The target was a bacterial cytoplasmic protein, possibly a single domain of it.

Target sequence: MRRVLFLASVVCLAVSAGKAQDPVKVDPKHYKVEFENAQVRVLRITYGPHEKSVMHSHPAAVAIFLTDSHGKFTFPDGKSEVRDSKAGQAQWASGETHLPENLADKPEELILVELKAKPAVAKPAAKKRGT

Starting minibinder: DDDDDDEEYSEEAQEELAEILAAVAKRFPKEKDMLYFILAAVFLRLNDPDMSPEEILEIAVALSKNPKKYEKLFKKHGEDPRAFSKALKKEAKS

Predicted complex (target, then binder):
Amino acid sequence: MRRVLFLASVVCLAVSAGKAQDPVKVDPKHYKVEFENAQVRVLRITYGPHEKSVMHSHPAAVAIFLTDSHGKFTFPDGKSEVRDSKAGQAQWASGETHLPENLADKPEELILVELKAKPAVAKPAAKKRGT
Amino acid sequence: DDDDDDEEYSEEAQEELAEILAAVAKRFPKEKDMLYFILAAVFLRLNDPDMSPEEILEIAVALSKNPKKYEKLFKKHGEDPRAFSKALKKEAKS
Repeated sequence: MRRVLFLASVVCLAVSAGKAQDPVKVDPKHYKVEFENAQVRVLRITYGPHEKSVMHSHPAAVAIFLTDSHGKFTFPDGKSEVRDSKAGQAQWASGETHLPENLADKPEELILVELKAKPAVAKPAAKKRGT
Repeated sequence: DDDDDDEEYSEEAQEELAEILAAVAKRFPKEKDMLYFILAAVFLRLNDPDMSPEEILEIAVALSKNPKKYEKLFKKHGEDPRAFSKALKKEAKS
């Protein structure tokens, strides 16, 4: 008789203090890693019809939709919004903590390119631009 | 406000990156090829900020013609993004 299942459940309940949950760890059914290096992590994200995740976080990312998408995103404050995208679209996604749900009667699939740390060239500390 | 320097990515950079990636996704709708072009565009944009969207797309198009060699470049250089960006540009010229 094993209590290992209880410990795994505790991990899901033990939200990291001050750090939001990684979707690959808390929802591996829907979030799989395709590629990763020091600058990016690329996820393949799949949801069956009407499937939903758990609350998790992404850094800034680019989402590339492989299917049409009709989803509800619920935020930590309890508010939600519906987002629609078409296959072939790419969108900037600011860093966000959310709970996604596929509202469609069909599967949804997208690629998410998560941007890790800013590269040194992407963040010039311009004190003053001549303004 | 106007000079808070150092937000993560300026609004202009966000819009430009999204436009580049949308153009890539629309041109290369096949799932595997699209992923490699998206990654190439992202790395080039992040590591060569002066490169125009047109140059990035041309490199992505050139790389799309040899996706297995491209995958090897990811495996070889993927943990060093600057080296990877240079390798992408060099490979696109060959």

All structures and binding outcomes here were computed rather than measured, and reflect how a structure prediction model judged each interface.

## Trial 1

Ala25Leu/Met34Trp made predicted binding weaker than in the starting design. Binder Ala25 had rested against target Gly88, and Met34 against target Ile64 and Leu66. The variant could not be placed on the target with confidence. Both swaps added bulk, so crowding was plausible, but neither could be blamed alone.

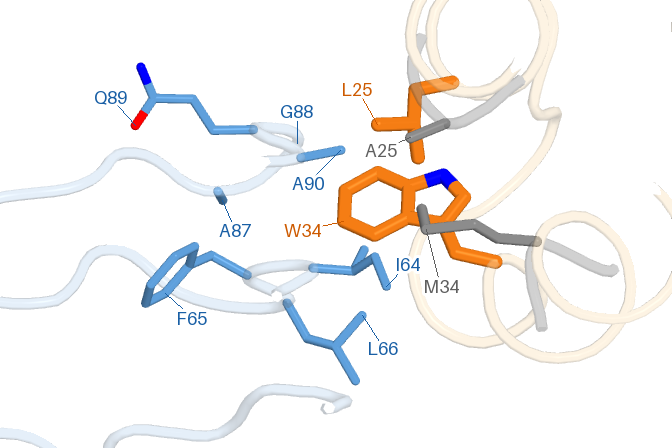
Ala25Leu/Met34Trp near target Ile64, Leu66 and Gly88, with old side chains in gray, new ones in orange and target residues in blue. Dashes in these pictures mark polar contacts in a single prediction; some don't hold up in repeat predictions, and the text doesn't count them.

## Trial 2

Leu35Ile came out ahead in the prediction and became the current lead. In the binder's third helix, Leu35 had only grazed target Glu34, Val42 and Ile111. Isoleucine, which branches closer to the backbone, settled against Glu34 and Ile111, suggesting a better fit of shape. Binder Glu31 also gained a salt bridge to target Arg44, while coming near the like-charged target Glu109.

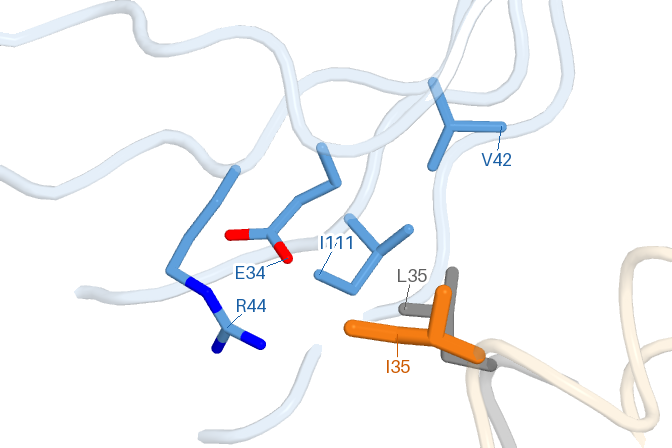
Leu35Ile with target Glu34, Val42, Arg44 and Ile111.

## Trial 3

Glu31Ala left predicted binding about the same, and the lead kept its glutamate. The swap removed both the salt bridge to target Arg44 and the repulsion from target Glu109, and the alanine touched target Leu66 instead. These changes may have roughly cancelled.

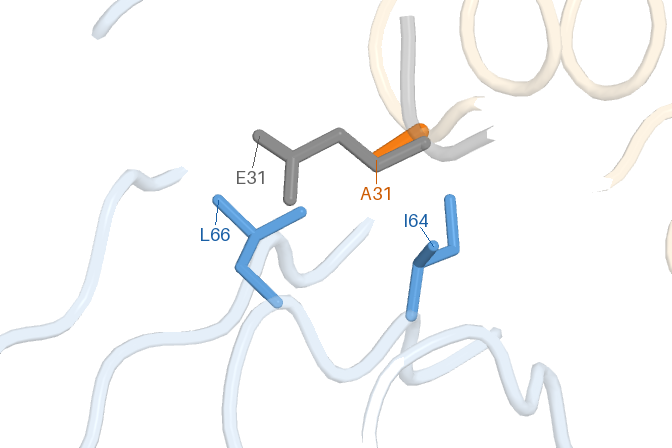
Glu31Ala with target Ile64 and Leu66, the old binder overlaid on the new pose.

## Trial 4

Ala18Glu/Phe43Lys brought a large predicted loss and was dropped. Binder Ala18 had brushed target Ala90 and Trp92, while Phe43 had lain against target Phe35, Asn37 and Val40. No reliable binding arrangement emerged. Either new charge could have been costly to bury against these mostly nonpolar surfaces.

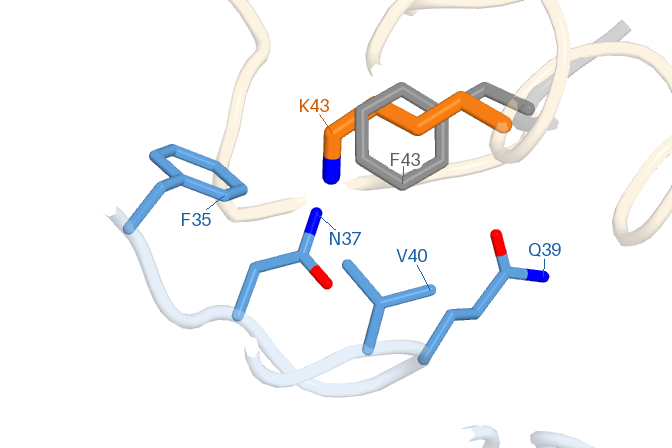
Phe43Lys near target Phe35, Asn37, Gln39 and Val40, the variant overlaid on the earlier pose.

## Trial 5

With Leu39Tyr, the binder was predicted to bind more weakly than the current lead. Leu39 had nestled against target Phe35 and Val42, whereas the tyrosine variant's placement was uncertain. The site probably lacked room for an aromatic ring and its hydroxyl.

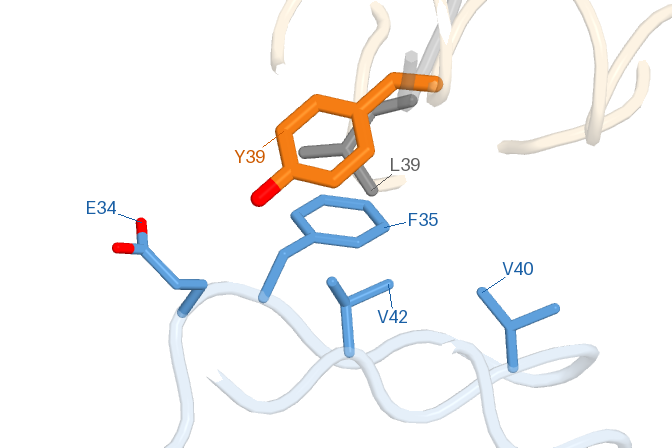
Leu39Tyr with target Glu34, Phe35, Val40 and Val42.

## Trial 6

Glu7Arg made no real difference to predicted binding and was not kept. Glu7, in the binder's acidic first helix, had only skimmed target Lys118, and arginine found no lasting partner. Tolerance of a reversed charge suggested that this contact mattered little.

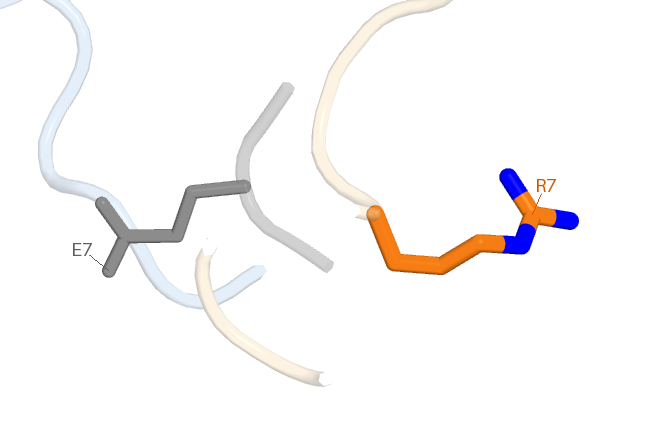
Glu7Arg, the old binder overlaid on the new pose, with no target residue near enough to draw.

## Trial 7

Phe43Leu was predicted to bind much more tightly and became the current lead. Of the phenylalanine's partners, target Phe35, Asn37 and Val40, leucine kept only Val40. Binder Gln14 also lost a hydrogen bond to target Trp92. Those losses did not explain the gain, though a smaller hydrophobic side chain may have let the third helix sit more comfortably.

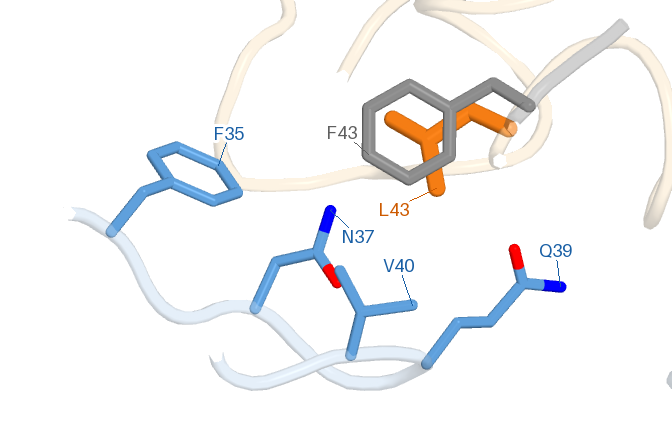
Phe43Leu with target Phe35, Asn37, Gln39 and Val40.

## Trial 8

Predicted binding was essentially unchanged by Asp6Asn, so the lead stood. Both side chains made only glancing contact with target Lys118, and the binder's negative charge here appeared dispensable.

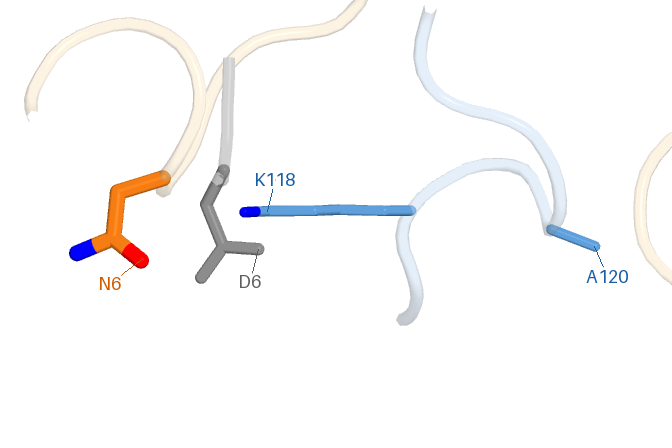
Asp6Asn with target Lys118 and Ala120.

## Trial 9

Leu43Gly came out behind the current lead in the prediction. Binder Leu43 had leaned on target Val40, and glycine made no persistent contact. Shrinking this position apparently had a limit, since glycine offers no side chain and also tends to destabilize helices.

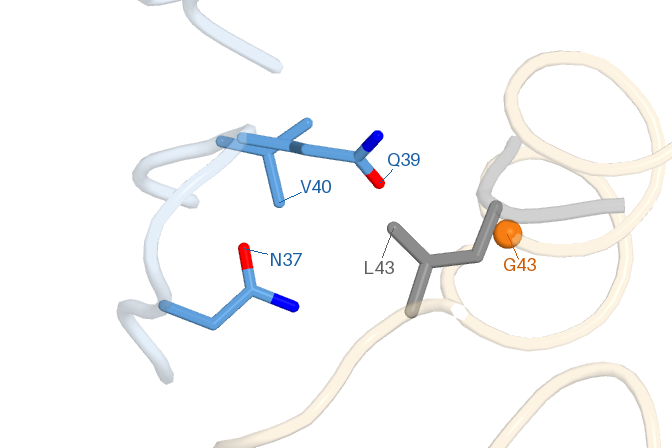
Leu43Gly with target Asn37, Gln39 and Val40.

## Trial 10

Glu7Lys/Ser10Trp gave weaker predicted binding and was set aside. Binder position 7 lost a faint contact with target Lys123. The tryptophan reached target Trp92 from a loop where serine had made no stable contact, and binder Gln14 regained its hydrogen bond to Trp92. However, the binder shifted: its Tyr9 left target Trp92 and Leu115, and its Leu17 left target Val62. The new contacts seemed a poor trade for that packing.

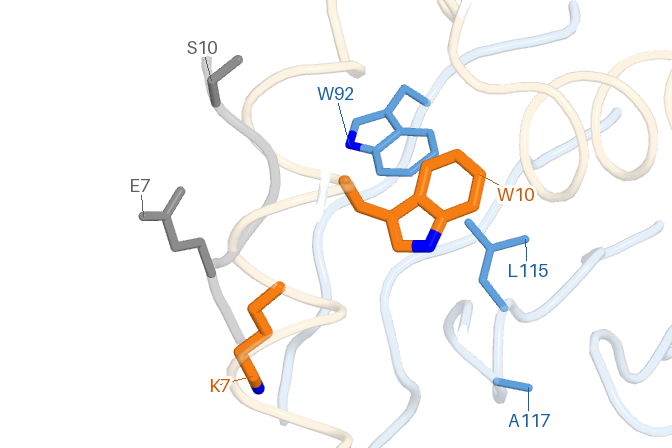
Glu7Lys/Ser10Trp with target Trp92, Leu115 and Ala117, the old binder overlaid on the new pose.

## Trial 11

Asn47Leu made predicted binding far weaker, and asparagine stayed. Binder Asn47 had formed a hydrogen bond with Gln39 in a target loop, which leucine's similarly sized but nonpolar side chain cannot do. The variant had no dependable placement, suggesting that this polar contact helped position the binder.

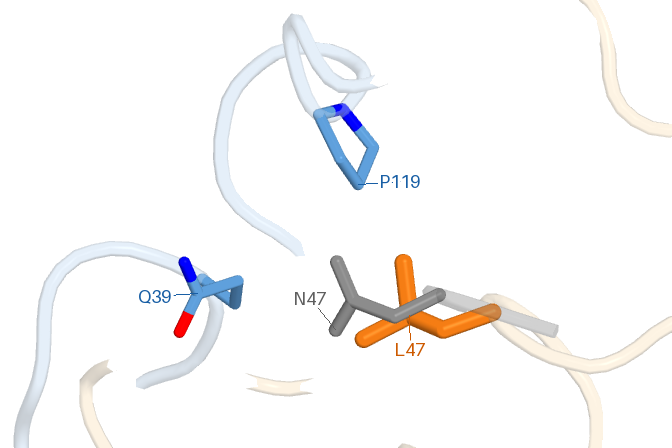
Asn47Leu with target Gln39 and Pro119.

## Trial 12

Asp4Glu came out level with the current lead in the prediction and was not adopted. The swap lengthened an acidic side chain near the binder's N-terminus, and neither version consistently touched the target.

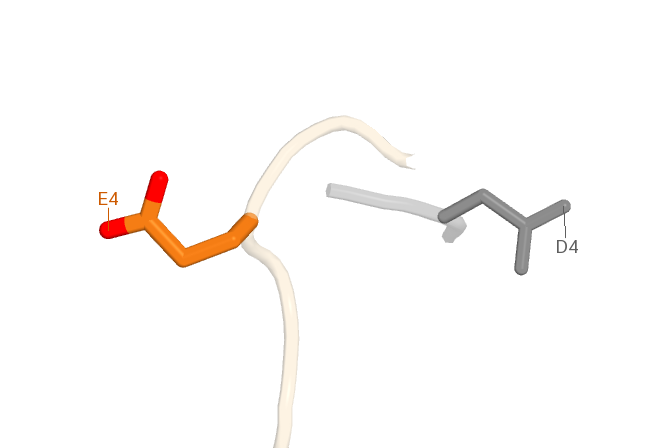
Asp4Glu, the old binder overlaid on the new pose, with no target residue near enough to draw.

## Trial 13

Asp4Trp/Pro81Ile fell far behind in the prediction and was discarded. Unlike the aspartate, the tryptophan reached target Leu115, Lys118 and Pro119. Binder Pro81, in the sixth helix, had fitted against target Asn37, Ala38 and Gln39, but isoleucine kept only Gln39. The binder moved, separating its Tyr9, Leu43 and Leu46 from target Leu115, Val40 and Gln39, respectively. Either swap could have driven the displacement.

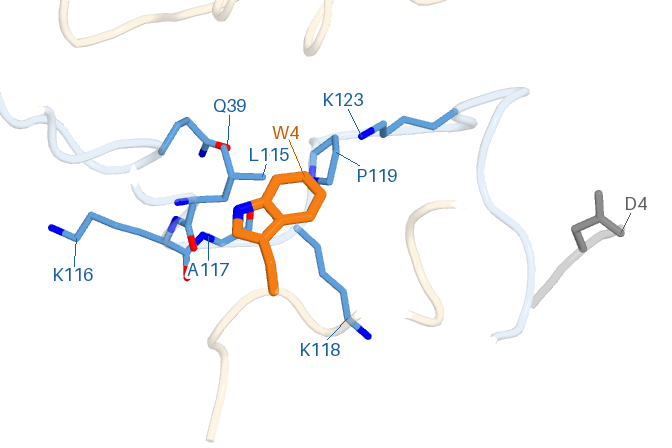
Asp4Trp with target Leu115, Lys118 and Pro119, the old binder overlaid on the new pose.

## Trial 14

Asp5Lys/Lys75Ala produced neither a clear predicted gain nor a loss, and the lead was retained. These positions, in the binder's first and fifth helices, made no sustained target contact before or after.

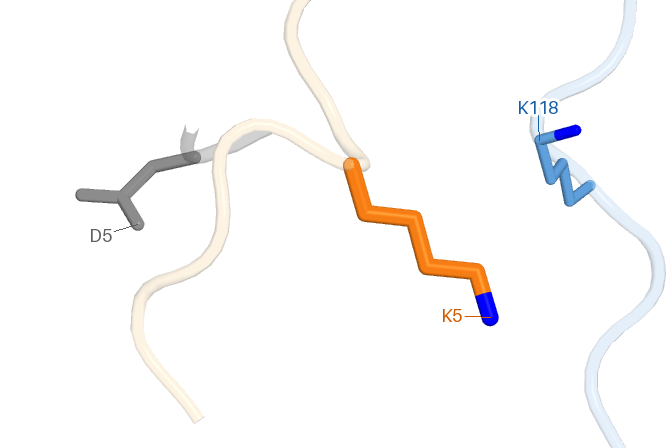
Asp5Lys with target Lys118, the old binder overlaid on the new pose.

## Trial 15

Leu39Val/Leu43Val delivered a large predicted gain and became the current lead. Binder position 39 kept its contact with target Phe35, while position 43 went from resting on target Val40 to lightly touching Asn37 and Gln39. In the binder's second helix, Leu17 gained target Leu115 and Leu21 gained target Val113. The shorter side chains may have allowed both helices to sit more snugly, though the credit could not be divided between the swaps.

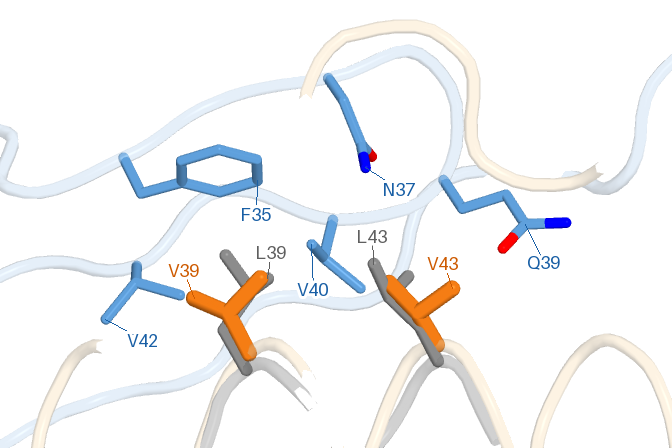
Leu39Val/Leu43Val with target Phe35, Asn37, Gln39, Val40 and Val42.

## Trial 16

Predicted binding was weaker with Asp5Lys/Met34Leu, and the pair was dropped. Binder position 5 remained out of steady contact, while leucine only grazed target Leu66, where methionine had sat firmly. Binder Gln14 gained a hydrogen bond to target Trp92 and Ile38 reached target Ile111, but binder Leu21 and Val42 lost target Val113 and Val40, respectively. Since Asp5Lys had been part of a neutral pair in trial 14, losing methionine's flexible reach was the likelier cause.

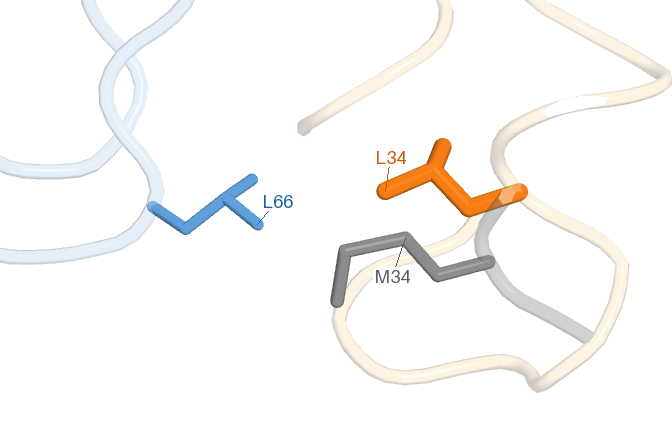
Met34Leu with target Leu66.

## Trial 17

Glu79Asn/Pro81Tyr was predicted to bind more weakly, leaving the lead in place. Binder loop residue 79 had brushed target Asn37, and as asparagine it also brushed Glu36. Tyrosine kept target Ala38 and Gln39 but lost proline's contact with Asn37, and the binder shifted. As in trial 13, compact proline may have suited this loop better, although neither replacement was tested alone.

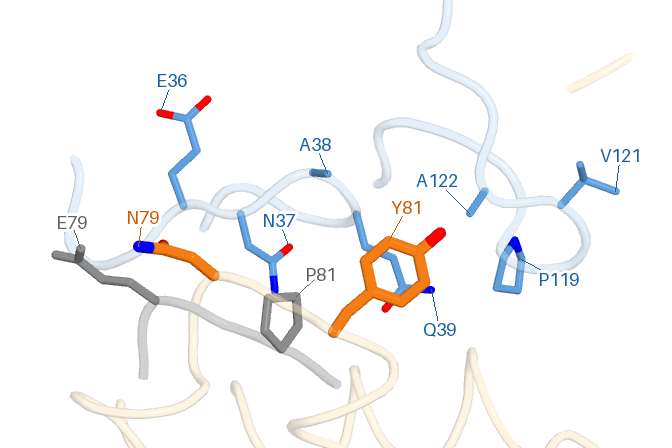
Glu79Asn/Pro81Tyr with target Glu36, Asn37, Ala38 and Gln39.

## Trial 18

Val61Ile had no appreciable effect on predicted binding and was not kept. Neither side chain at this position in the binder's fourth helix engaged the target steadily.

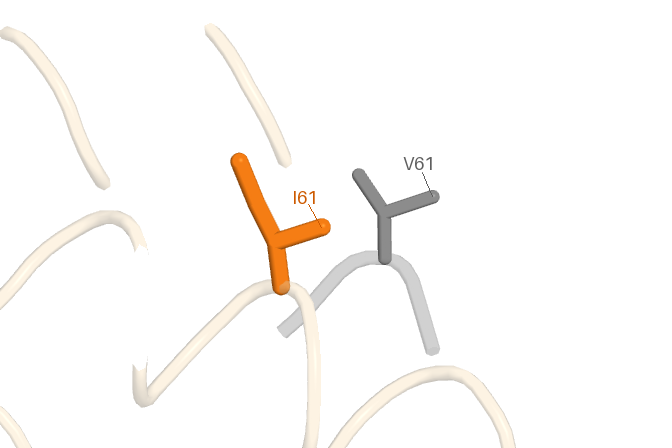
Val61Ile, with no target residue near enough to draw.

## Final design

The best design was the lead from trial 15, carrying Leu35Ile/Leu39Val/Phe43Val relative to the start. Its predicted binding was far stronger than the starting design's, and its interface was modelled with confidence.

Final sequence: DDDDDDEEYSEEAQEELAEILAAVAKRFPKEKDMIYFIVAAVVLRLNDPDMSPEEILEIAVALSKNPKKYEKLFKKHGEDPRAFSKALKKEAKS

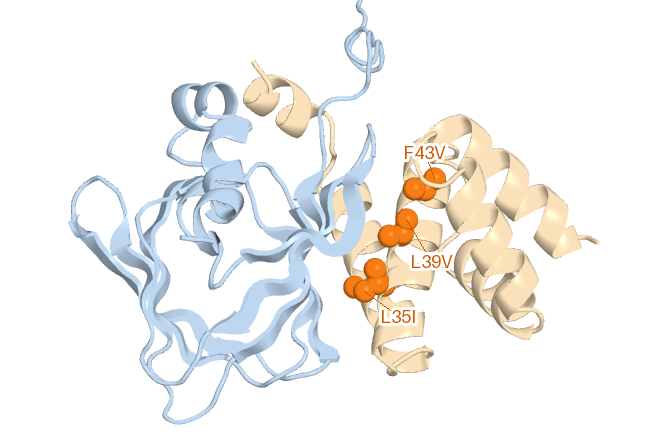
The final complex, with the target in pale blue, the binder in pale orange and side chains that differ from the start as orange spheres.

## What the target wanted

The predictions favored modestly sized hydrophobic side chains along the binder's third helix, facing the target's strands. Isoleucine suited position 35, against target Glu34 and Ile111, and valines did well together at 39 and 43, near target Phe35 and Asn37. Binder Met34, Ile38 and Val42 covered target Leu66, Ile64, Val40 and Val113. Binder Tyr9, Leu17 and Leu21 extended the nonpolar surface across target Trp92, Leu115 and Val62.

At the target's Asn37 to Gln39 turn, the predictions favored keeping binder Asn47 for its hydrogen bond to Gln39. Compact Pro81 also appeared to fit there, beside a backbone hydrogen bond from binder Gly78 to target Asn37.

They disfavored aromatic bulk at binder positions 39 and 43, glycine at 43 and leucine at 47. Paired swaps also cautioned against replacing Met34 or Pro81, placing charges on the nonpolar face, and adding tryptophans whose new contacts came with the loss of existing packing. Charge changes in the acidic N-terminus and removal of the Glu31 salt bridge made little predicted difference on their own.